User: The target is a bacterial glutamine synthetase C-terminal domain-containing protein: MLSRFYPAKKLIIVPTAIKYQTALITNAQGLKDIFGKDFKSIAKEQLDLIKVISEHITAIKSKTKKMIEARKKANKIDDVEKKALAYCDKVKPFFDEIRYHCDKLEIMVDDELWPLSKYREMLFTR

The starting design is a 67-residue minibinder: QSSSESEEEIEDRLLRSALDLPNKGLEYLEPVFINGVEISDEEVDQAFEITDITLSLIERVIASRSQ

The two are predicted to dock like this:
Amino acid sequence: MLSRFYPAKKLIIVPTAIKYQTALITNAQGLKDIFGKDFKSIAKEQLDLIKVISEHITAIKSKTKKMIEARKKANKIDDVEKKALAYCDKVKPFFDEIRYHCDKLEIMVDDELWPLSKYREMLFTR
Amino acid sequence: QSSSESEEEIEDRLLRSALDLPNKGLEYLEPVFINGVEISDEEVDQAFEITDITLSLIERVIASRSQ
Repeated sequence: MLSRFYPAKKLIIVPTAIKYQTALITNAQGLKDIFGKDFKSIAKEQLDLIKVISEHITAIKSKTKKMIEARKKANKIDDVEKKALAYCDKVKPFFDEIRYHCDKLEIMVDDELWPLSKYREMLFTR
Repeated sequence: QSSSESEEEIEDRLLRSALDLPNKGLEYLEPVFINGVEISDEEVDQAFEITDITLSLIERVIASRSQ
């Protein structure tokens, strides 16, 4: 039985979130060109999503850089119990935060692309 | 004692081996998080799961030993 999740490619979340954000930016530019001063009220949802996506991507990249340094530092510890403590106390919190932001982006992208991806999948898997 | 390992030395070796999993899992995931990756989405999902599970297991082991 196939998983209820979409194709595996959608789980490379930072590139996919950027693709979705680019579509939102393109749509917002079009709305600005058409509606001028009314643009911000009309495109509020798109502008909010663009900002939130950027915040998650920034957090993922920043915390990954910090996690790399914490992991390298922990790997230099010779005593195995102290090394394990460093992984739990200094590395795992960054991993958990990165996972949280990735999960949030995945939900945002899935909620917007779910019907189209599912219909295309059904048509081509037959 | 030099002819056989103590129980503590065996436990230390097992814990050191267990730490290899999150180290390798994170090494795989770090370029995914920053730039996108060469590996498949299935490999990314598996690396996420293994890393999360093994970090959590090590955390529980360490917590139980300090009590």

How does it sit on the target?

Advisor: Two binder helices lie against a mostly helical surface. On the first, Leu19, Leu26 and Phe33 cover a strip that includes the target's Tyr87, Met67 and Ile98, while Asn23 and Glu30 meet its Arg71. On the second, Phe48, Thr51, Asp52 and Leu55 gather around target Phe95. All structures and binding changes here are computed, and none is measured.

User: Binder Ile34 touches target Thr64, Asp41 hydrogen-bonds to the backbone of target Lys10, and Asp52 rests on target Phe95. How do I34V, D41T and D52E affect recognition?

Advisor: Predicted recognition suffers badly, so the start remains the running best. Val34 adds target Lys65, Thr41 shifts the hydrogen bond to target Leu11, and Glu52 pairs with target Arg99. Binder Leu15 and Glu59 lose some packing, but the contacts hardly explain so large a drop.

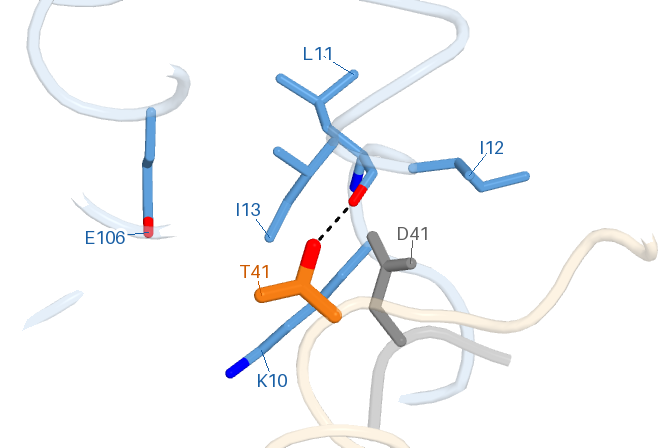
D41T near target Lys10, Leu11 and Ile13, with the old binder laid onto the new pose, the old side chain gray, the new one orange and target residues blue. Here and below, any dashes link polar atoms that lie close in one sampled model; some don't hold up in repeat predictions, and the text doesn't count them.

User: Binder Leu19 lies against target Lys83, Ala84 and Tyr87, and Thr51 against target Phe95. Do L19E and T51R leave binding intact?

Advisor: No, they impair predicted binding. The pose changes, Glu19 finds no lasting partner, and Arg51 only grazes target Phe95. Charged side chains probably suit these largely nonpolar spots poorly.

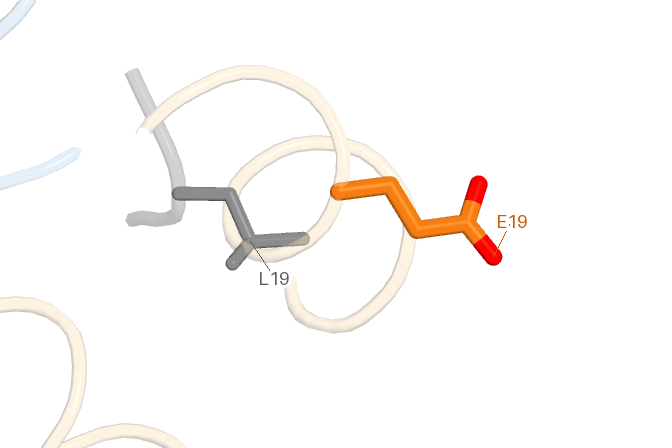
L19E, with the old binder laid onto the new pose and no target residues drawn.

User: Binder Asn23 hydrogen-bonds to target Arg71, Asn75 and Tyr87, Glu30 pairs with that arginine, and Ile62 touches target Glu81, Ala84 and Leu85. Any binding penalty from N23V, E30I and I62Y?

Advisor: Yes, a large predicted penalty, with no reliable placement of the binder. Removing these polar partners of target Arg71 may contribute, as may the tyrosine's bulk.

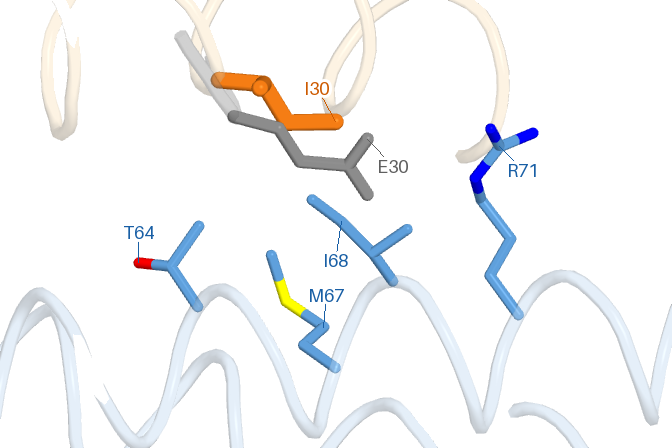
E30I beside target Thr64, Met67, Ile68 and Arg71.

User: Near Asn23 and its hydrogen bonds, binder Leu26 touches target Met67, Arg71 and Phe95, sharing that ring with binder Thr51. What would you expect N23D, L26M and T51W to do to binding strength?

Advisor: Probably weaken it greatly. No dependable complex emerges. Tryptophan might crowd target Phe95, but this round cannot separate the mutations.

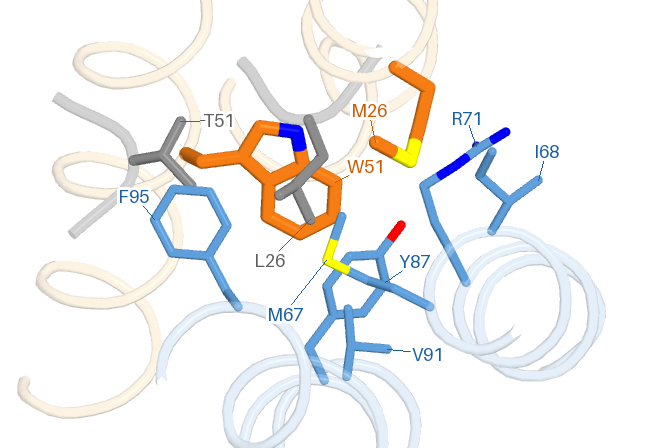
L26M and T51W with target Met67, Arg71, Val91 and Phe95.

User: How do N23E and E42R look for binding? Binder Asn23 has those same hydrogen bonds, while Glu42 has no regular target partner.

Advisor: Poor; modelled binding deteriorates. Glu23 forms a salt bridge with target Lys83 and touches its Tyr87, giving up the hydrogen bonds. Glutamate may be too long for the site beside target Arg71 and Asn75. Arg42 stays off the interface, though its charge could matter.

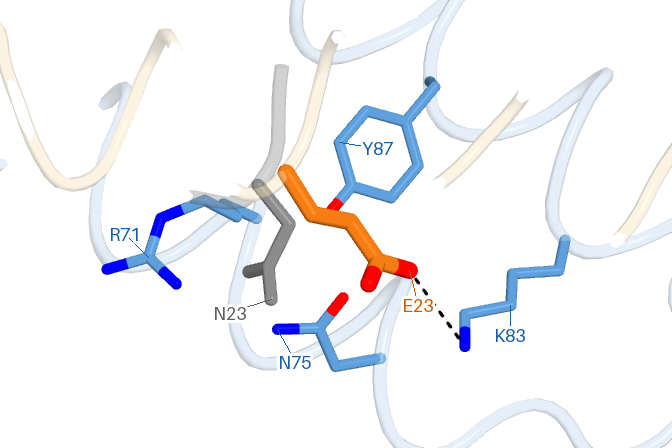
N23E among target Arg71, Asn75, Lys83 and Tyr87.

User: Besides pairing with target Arg71, binder Glu30 lies on target Thr64, Met67 and Ile68. Binder Glu49 has no stable contact. In what direction, if any, would E30I and E49D move binding?

Advisor: Downward, in the prediction. Ile30 keeps the packing without the salt bridge, and binder Pro22 and Asn23 lose target Tyr87 and Asn75, respectively. Asp49 gains a bridge to target Arg99, which apparently does not compensate.

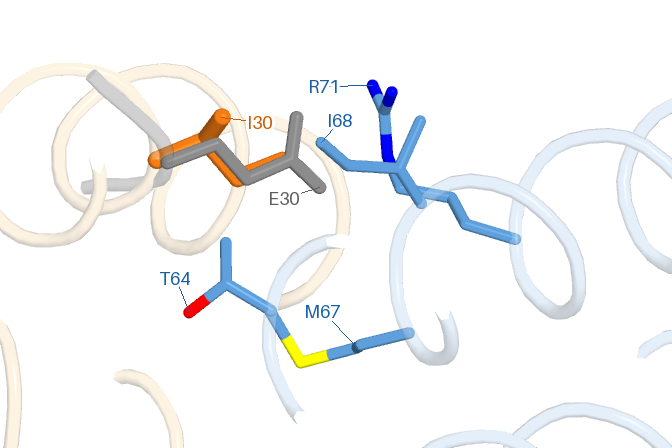
E30I with target Thr64, Met67, Ile68 and Arg71.

User: Binder Leu19 covers target Lys83, Ala84 and Tyr87, and Leu55 covers target Tyr87, Lys92 and Phe95. What do L19V and L55I do to recognition?

Advisor: Computed recognition suffers severely, and the binder's position becomes uncertain. Both replacements branch next to the backbone, which may fit these helical sites less well than leucine does.

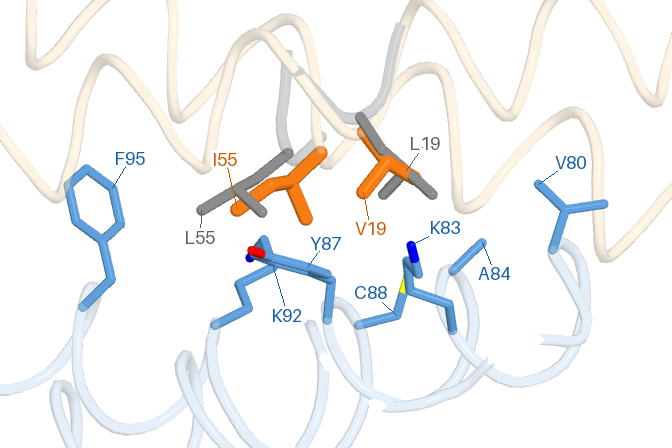
L19V and L55I near target Lys83, Ala84, Tyr87, Lys92 and Phe95.

User: Binder Glu8 has no lasting contact, and Asn23 bonds to target Arg71, Asn75 and Tyr87. Do E8R and N23D leave binding intact?

Advisor: Yes, and they improve predicted binding, so both enter the running best. Arg8 forms a salt bridge with target Glu81. Asp23 forms one with target Arg71 and keeps the hydrogen bond to target Asn75. Better charge matching is the likely reason, though neither mutation can be credited alone.

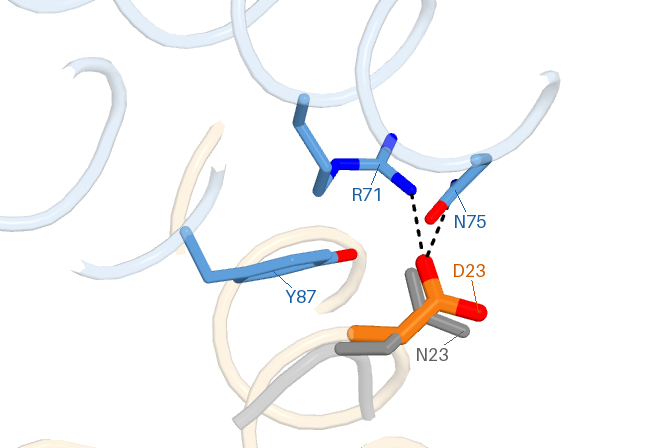
N23D beside target Arg71, Asn75 and Tyr87.

User: In that design, Leu26 touches target Met67, Arg71 and Phe95, and Ile34 touches target Thr64. Any penalty from L26I and I34V?

Advisor: Essentially none is predicted, and no bonus either, so neither is kept. Ile26 loses target Phe95, while Val34 adds target Lys65. Binder Glu27 takes over Glu30's bridge to target Arg71. The gains and losses may cancel.

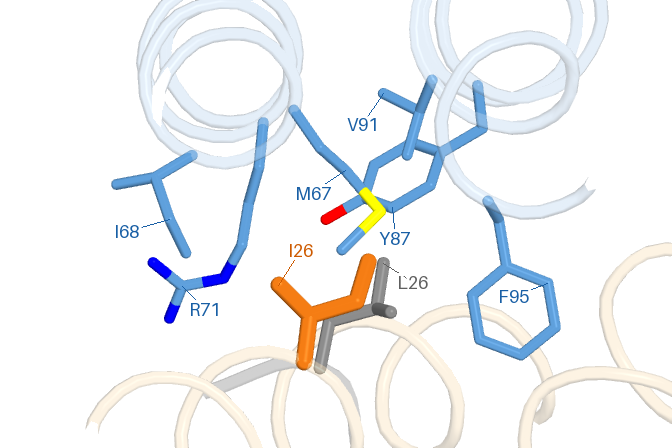
L26I with target Met67, Arg71 and Phe95.

User: Binder Leu19 still sits on target Lys83, Ala84 and Tyr87, while Asp41 now only brushes target Ala8, Leu11 and Ile12. What should L19V and D41N do to binding strength?

Advisor: They are expected to weaken it sharply. Val19 keeps the same neighbours and Asn41 remains marginal, so the contacts offer no clear explanation. Valine may pack less snugly, or the lost negative charge may matter.

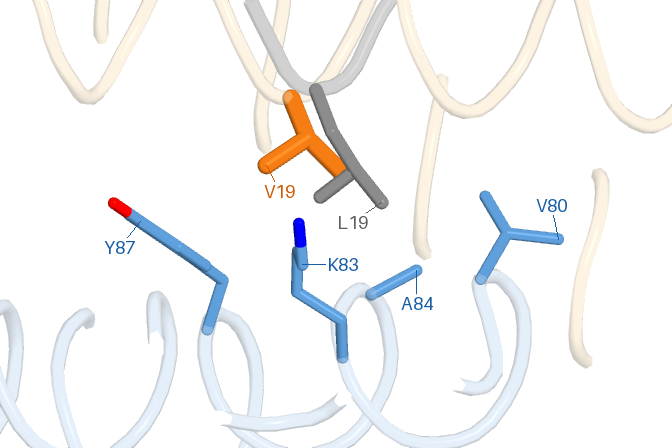
L19V beside target Val80, Lys83, Ala84 and Tyr87.

User: Binder Asp12 meets target Val80, Ile34 meets target Thr64, and Leu55 meets target Tyr87, Lys92 and Phe95. How do D12K, I34F and L55D look?

Advisor: Very poor; predicted binding deteriorates steeply, with no trustworthy arrangement. A carboxylate between the target's aromatic rings is a plausible cause, but the other mutations could contribute.

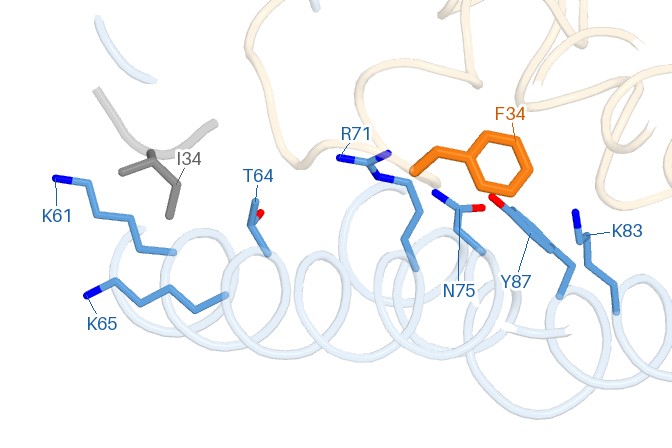
I34F near target Lys61, Thr64 and Lys65, with the variant laid onto the earlier design's pose.

User: Binder Leu26 lies among target Met67, Arg71 and Phe95, and binder Arg65 pairs with target Glu81. Which way would L26F and R65E move binding?

Advisor: Far downward, as modelled, and the binder cannot be placed with confidence. Glu65 could repel target Glu81, and a rigid ring may not fit at binder position 26.

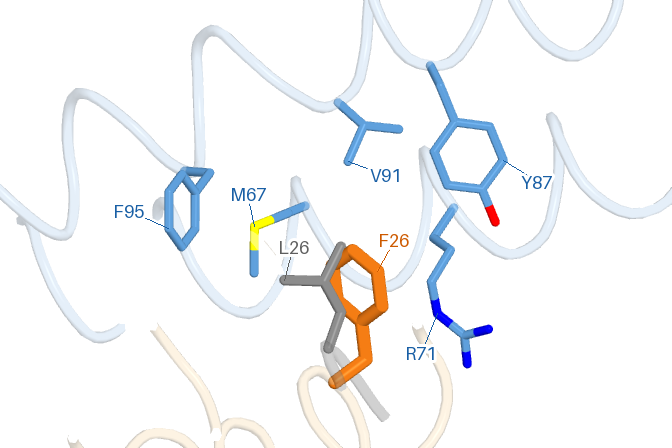
L26F among target Met67, Arg71, Val91 and Phe95.

User: Binder Leu19 touches target Lys83, Ala84 and Tyr87, Ile34 touches target Thr64, and Asp52 touches target Phe95 near its Asp96. How do L19M, I34W and D52V affect recognition?

Advisor: It suffers greatly in the prediction. Met19 trades target Tyr87 for Val80, Trp34 spreads over target Lys61, Thr64 and Lys65, and Val52 keeps target Phe95 without the charge repulsion. These contacts do not reveal what causes the loss.

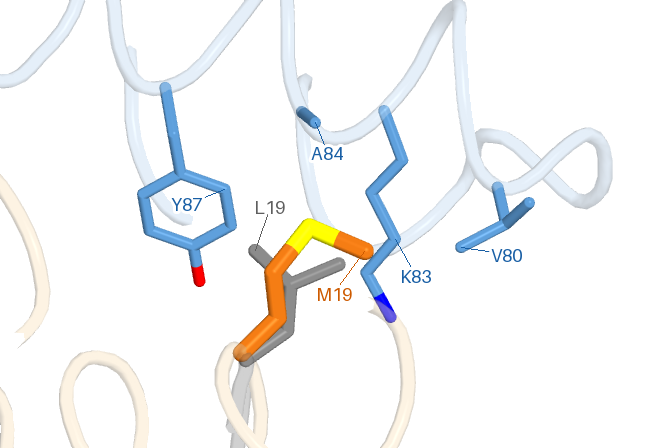
L19M with target Val80, Lys83, Ala84 and Tyr87.

User: Binder Leu29 just reaches target Phe95, and Ile58 rests on target Ala84. Does binding survive L29Y and I58L intact?

Advisor: No, computed binding is heavily impaired. Tyr29 meets target Met67, Phe95 and Ile98, and Leu58 moves to target Tyr87. However, binder Pro22, Asp23 and Leu26 lose target Tyr87, Asn75 and Phe95, respectively. The tyrosine may gain its contacts by displacing its neighbours.

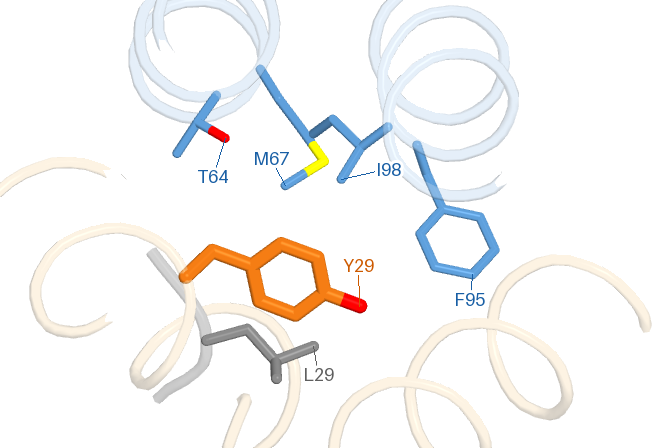
L29Y near target Thr64, Met67, Phe95 and Ile98.

User: Binder Asp41 skims the target around Leu11, and Leu55 contacts target Tyr87, Lys92 and Phe95. Any penalty from D41A and L55F?

Advisor: Yes, a heavy one is predicted. Ala41 stays peripheral and Phe55 keeps leucine's partners, while binder Asp52 loses target Phe95. The contacts explain little, although each variant lacking Asp41 fares badly, hinting that its charge matters.

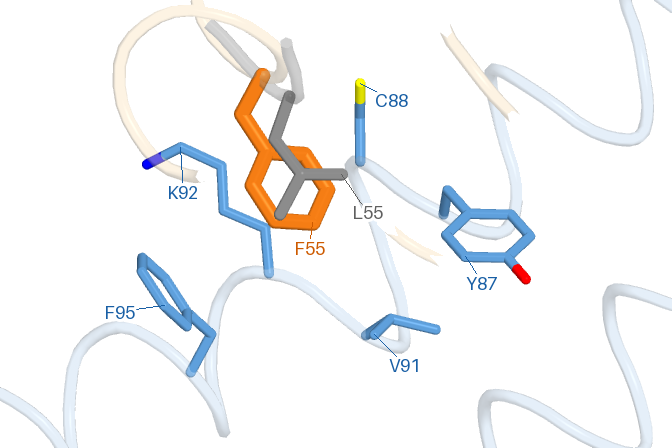
L55F beside target Tyr87, Cys88, Lys92 and Phe95.

User: Binder Asp12 touches target Val80, while Leu26 and Leu55 share target Phe95. What would you expect from D12E, L26F and L55R?

Advisor: Much weaker predicted binding, with no settled pose. The ring at binder position 26 is again a suspect, as is a charge in place of Leu55.

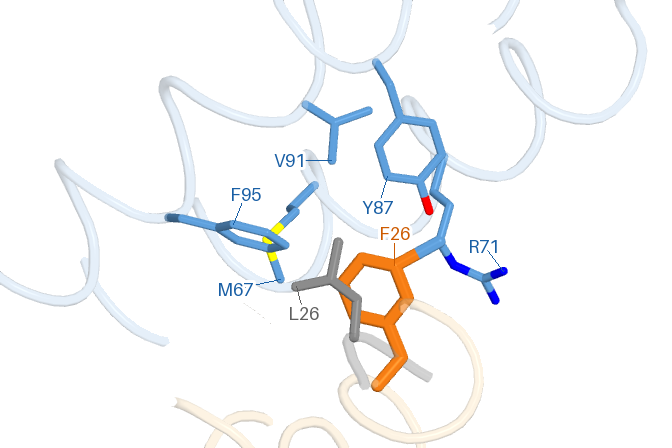
L26F with target Met67, Arg71, Tyr87 and Phe95.

User: Binder Asp52 and Leu55 both lie on target Phe95, and Ile62 on target Ala84. How do D52Y, L55Y and I62N look for binding?

Advisor: Very poor; modelled binding falls a long way, and no convincing complex forms. The tyrosines may overcrowd target Phe95, while asparagine removes a nonpolar surface facing target Ala84.

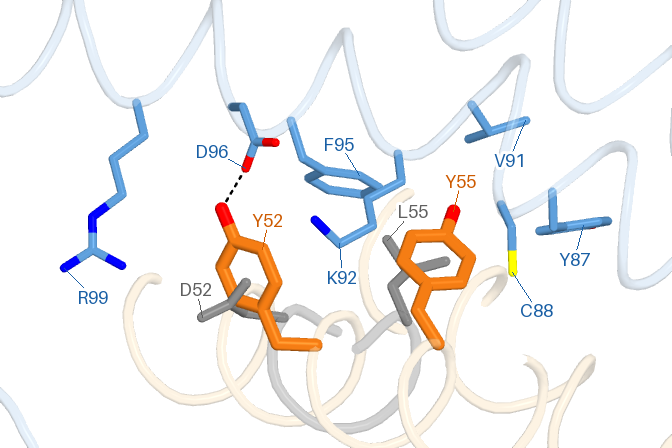
L55Y and D52Y near target Tyr87, Lys92, Phe95, Asp96 and Arg99.

User: Binder Pro22 touches target Tyr87, Leu26 touches target Met67, Arg71 and Phe95, and Thr51 also meets Phe95. In what direction would P22I, L26M and T51I move binding?

Advisor: Upward, by prediction, and all three join the running best. Ile22 and Ile51 keep their aromatic partners, and Met26 adds target Val91 to leucine's contacts, although binder Leu55 loses target Tyr87. Removing proline may steady the helix, flexible methionine may fill its site better, and isoleucine offers Phe95 a more nonpolar surface. Their separate shares are unknown.

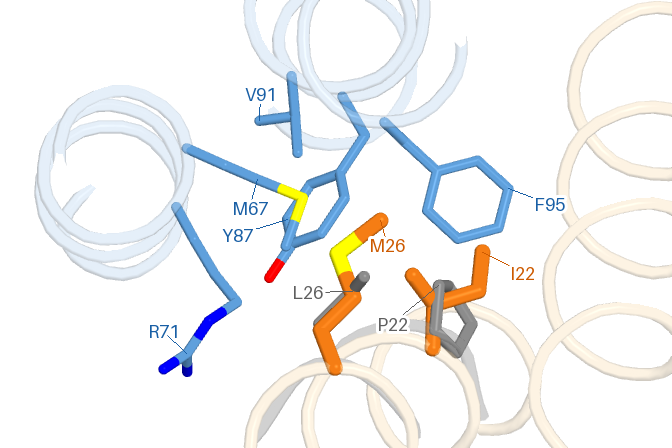
L26M and P22I among target Met67, Arg71, Tyr87, Val91 and Phe95.

User: Now binder Leu19 covers target Lys83, Ala84 and Tyr87, Asp52 pairs with target Arg99 near its Asp96, and Leu55 touches target Lys92 and Phe95. How do L19M, D52E and L55F affect recognition?

Advisor: Predicted recognition looks essentially the same, so the running best stands. Met19 keeps leucine's partners, Glu52 keeps the bridge and adds target Phe95, and Phe55 adds target Tyr87 and Cys88. Losses elsewhere, including binder Asp23's bond to target Asn75, may offset this. Each mutation also appears in a much poorer variant, so context seems to matter.

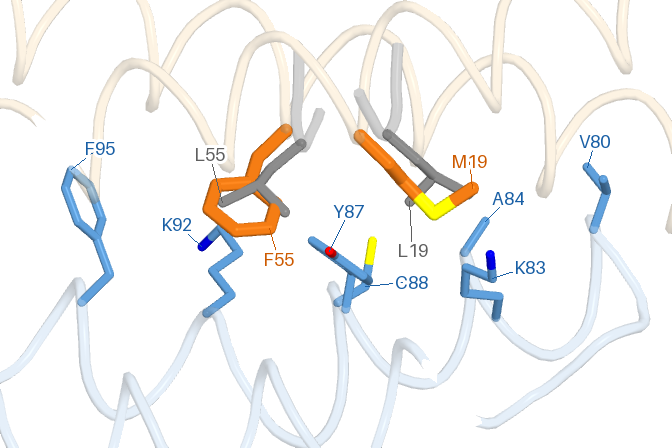
L19M and L55F with target Lys83, Ala84, Tyr87, Cys88 and Phe95.

User: Which design is best overall?

Advisor: It carries E8R, P22I, N23D, L26M and T51I, has a confidently modelled interface, and is predicted to bind better than the start: QSSSESEREIEDRLLRSALDLIDKGMEYLEPVFINGVEISDEEVDQAFEIIDITLSLIERVIASRSQ

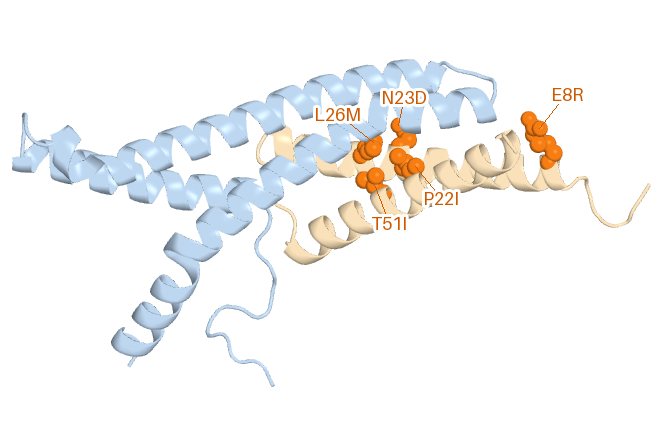
The whole final complex, with the target pale blue, the binder pale orange and side chains that differ from the start as orange spheres.

User: What does this target want from a binder?

Advisor: The predictions favor a nonpolar core bordered by matching charges, though mutations come in groups, so individual roles are inferred. Binder Leu19, Ile22, Met26, Phe48, Ile51 and Leu55 cover the target around Tyr87 and Phe95. Binder Phe33 extends that core toward target Ile98, and Ile58 and Ile62 toward target Ala84.

Around it, they favor binder Asp23 and Glu30 facing target Arg71, Arg8 and Arg65 facing target Glu81, and an acid at position 52 near target Arg99. They also favor keeping binder Asp41, despite its modest contacts.

They disfavor variants that put charge at binder positions 19, 51 or 55, valine at 19, isoleucine at 30, or aromatic rings at 26, 29, 34 or 51. Methionine at 19 and phenylalanine at 55 can be tolerated, but extra contacts alone do not ensure better predicted binding.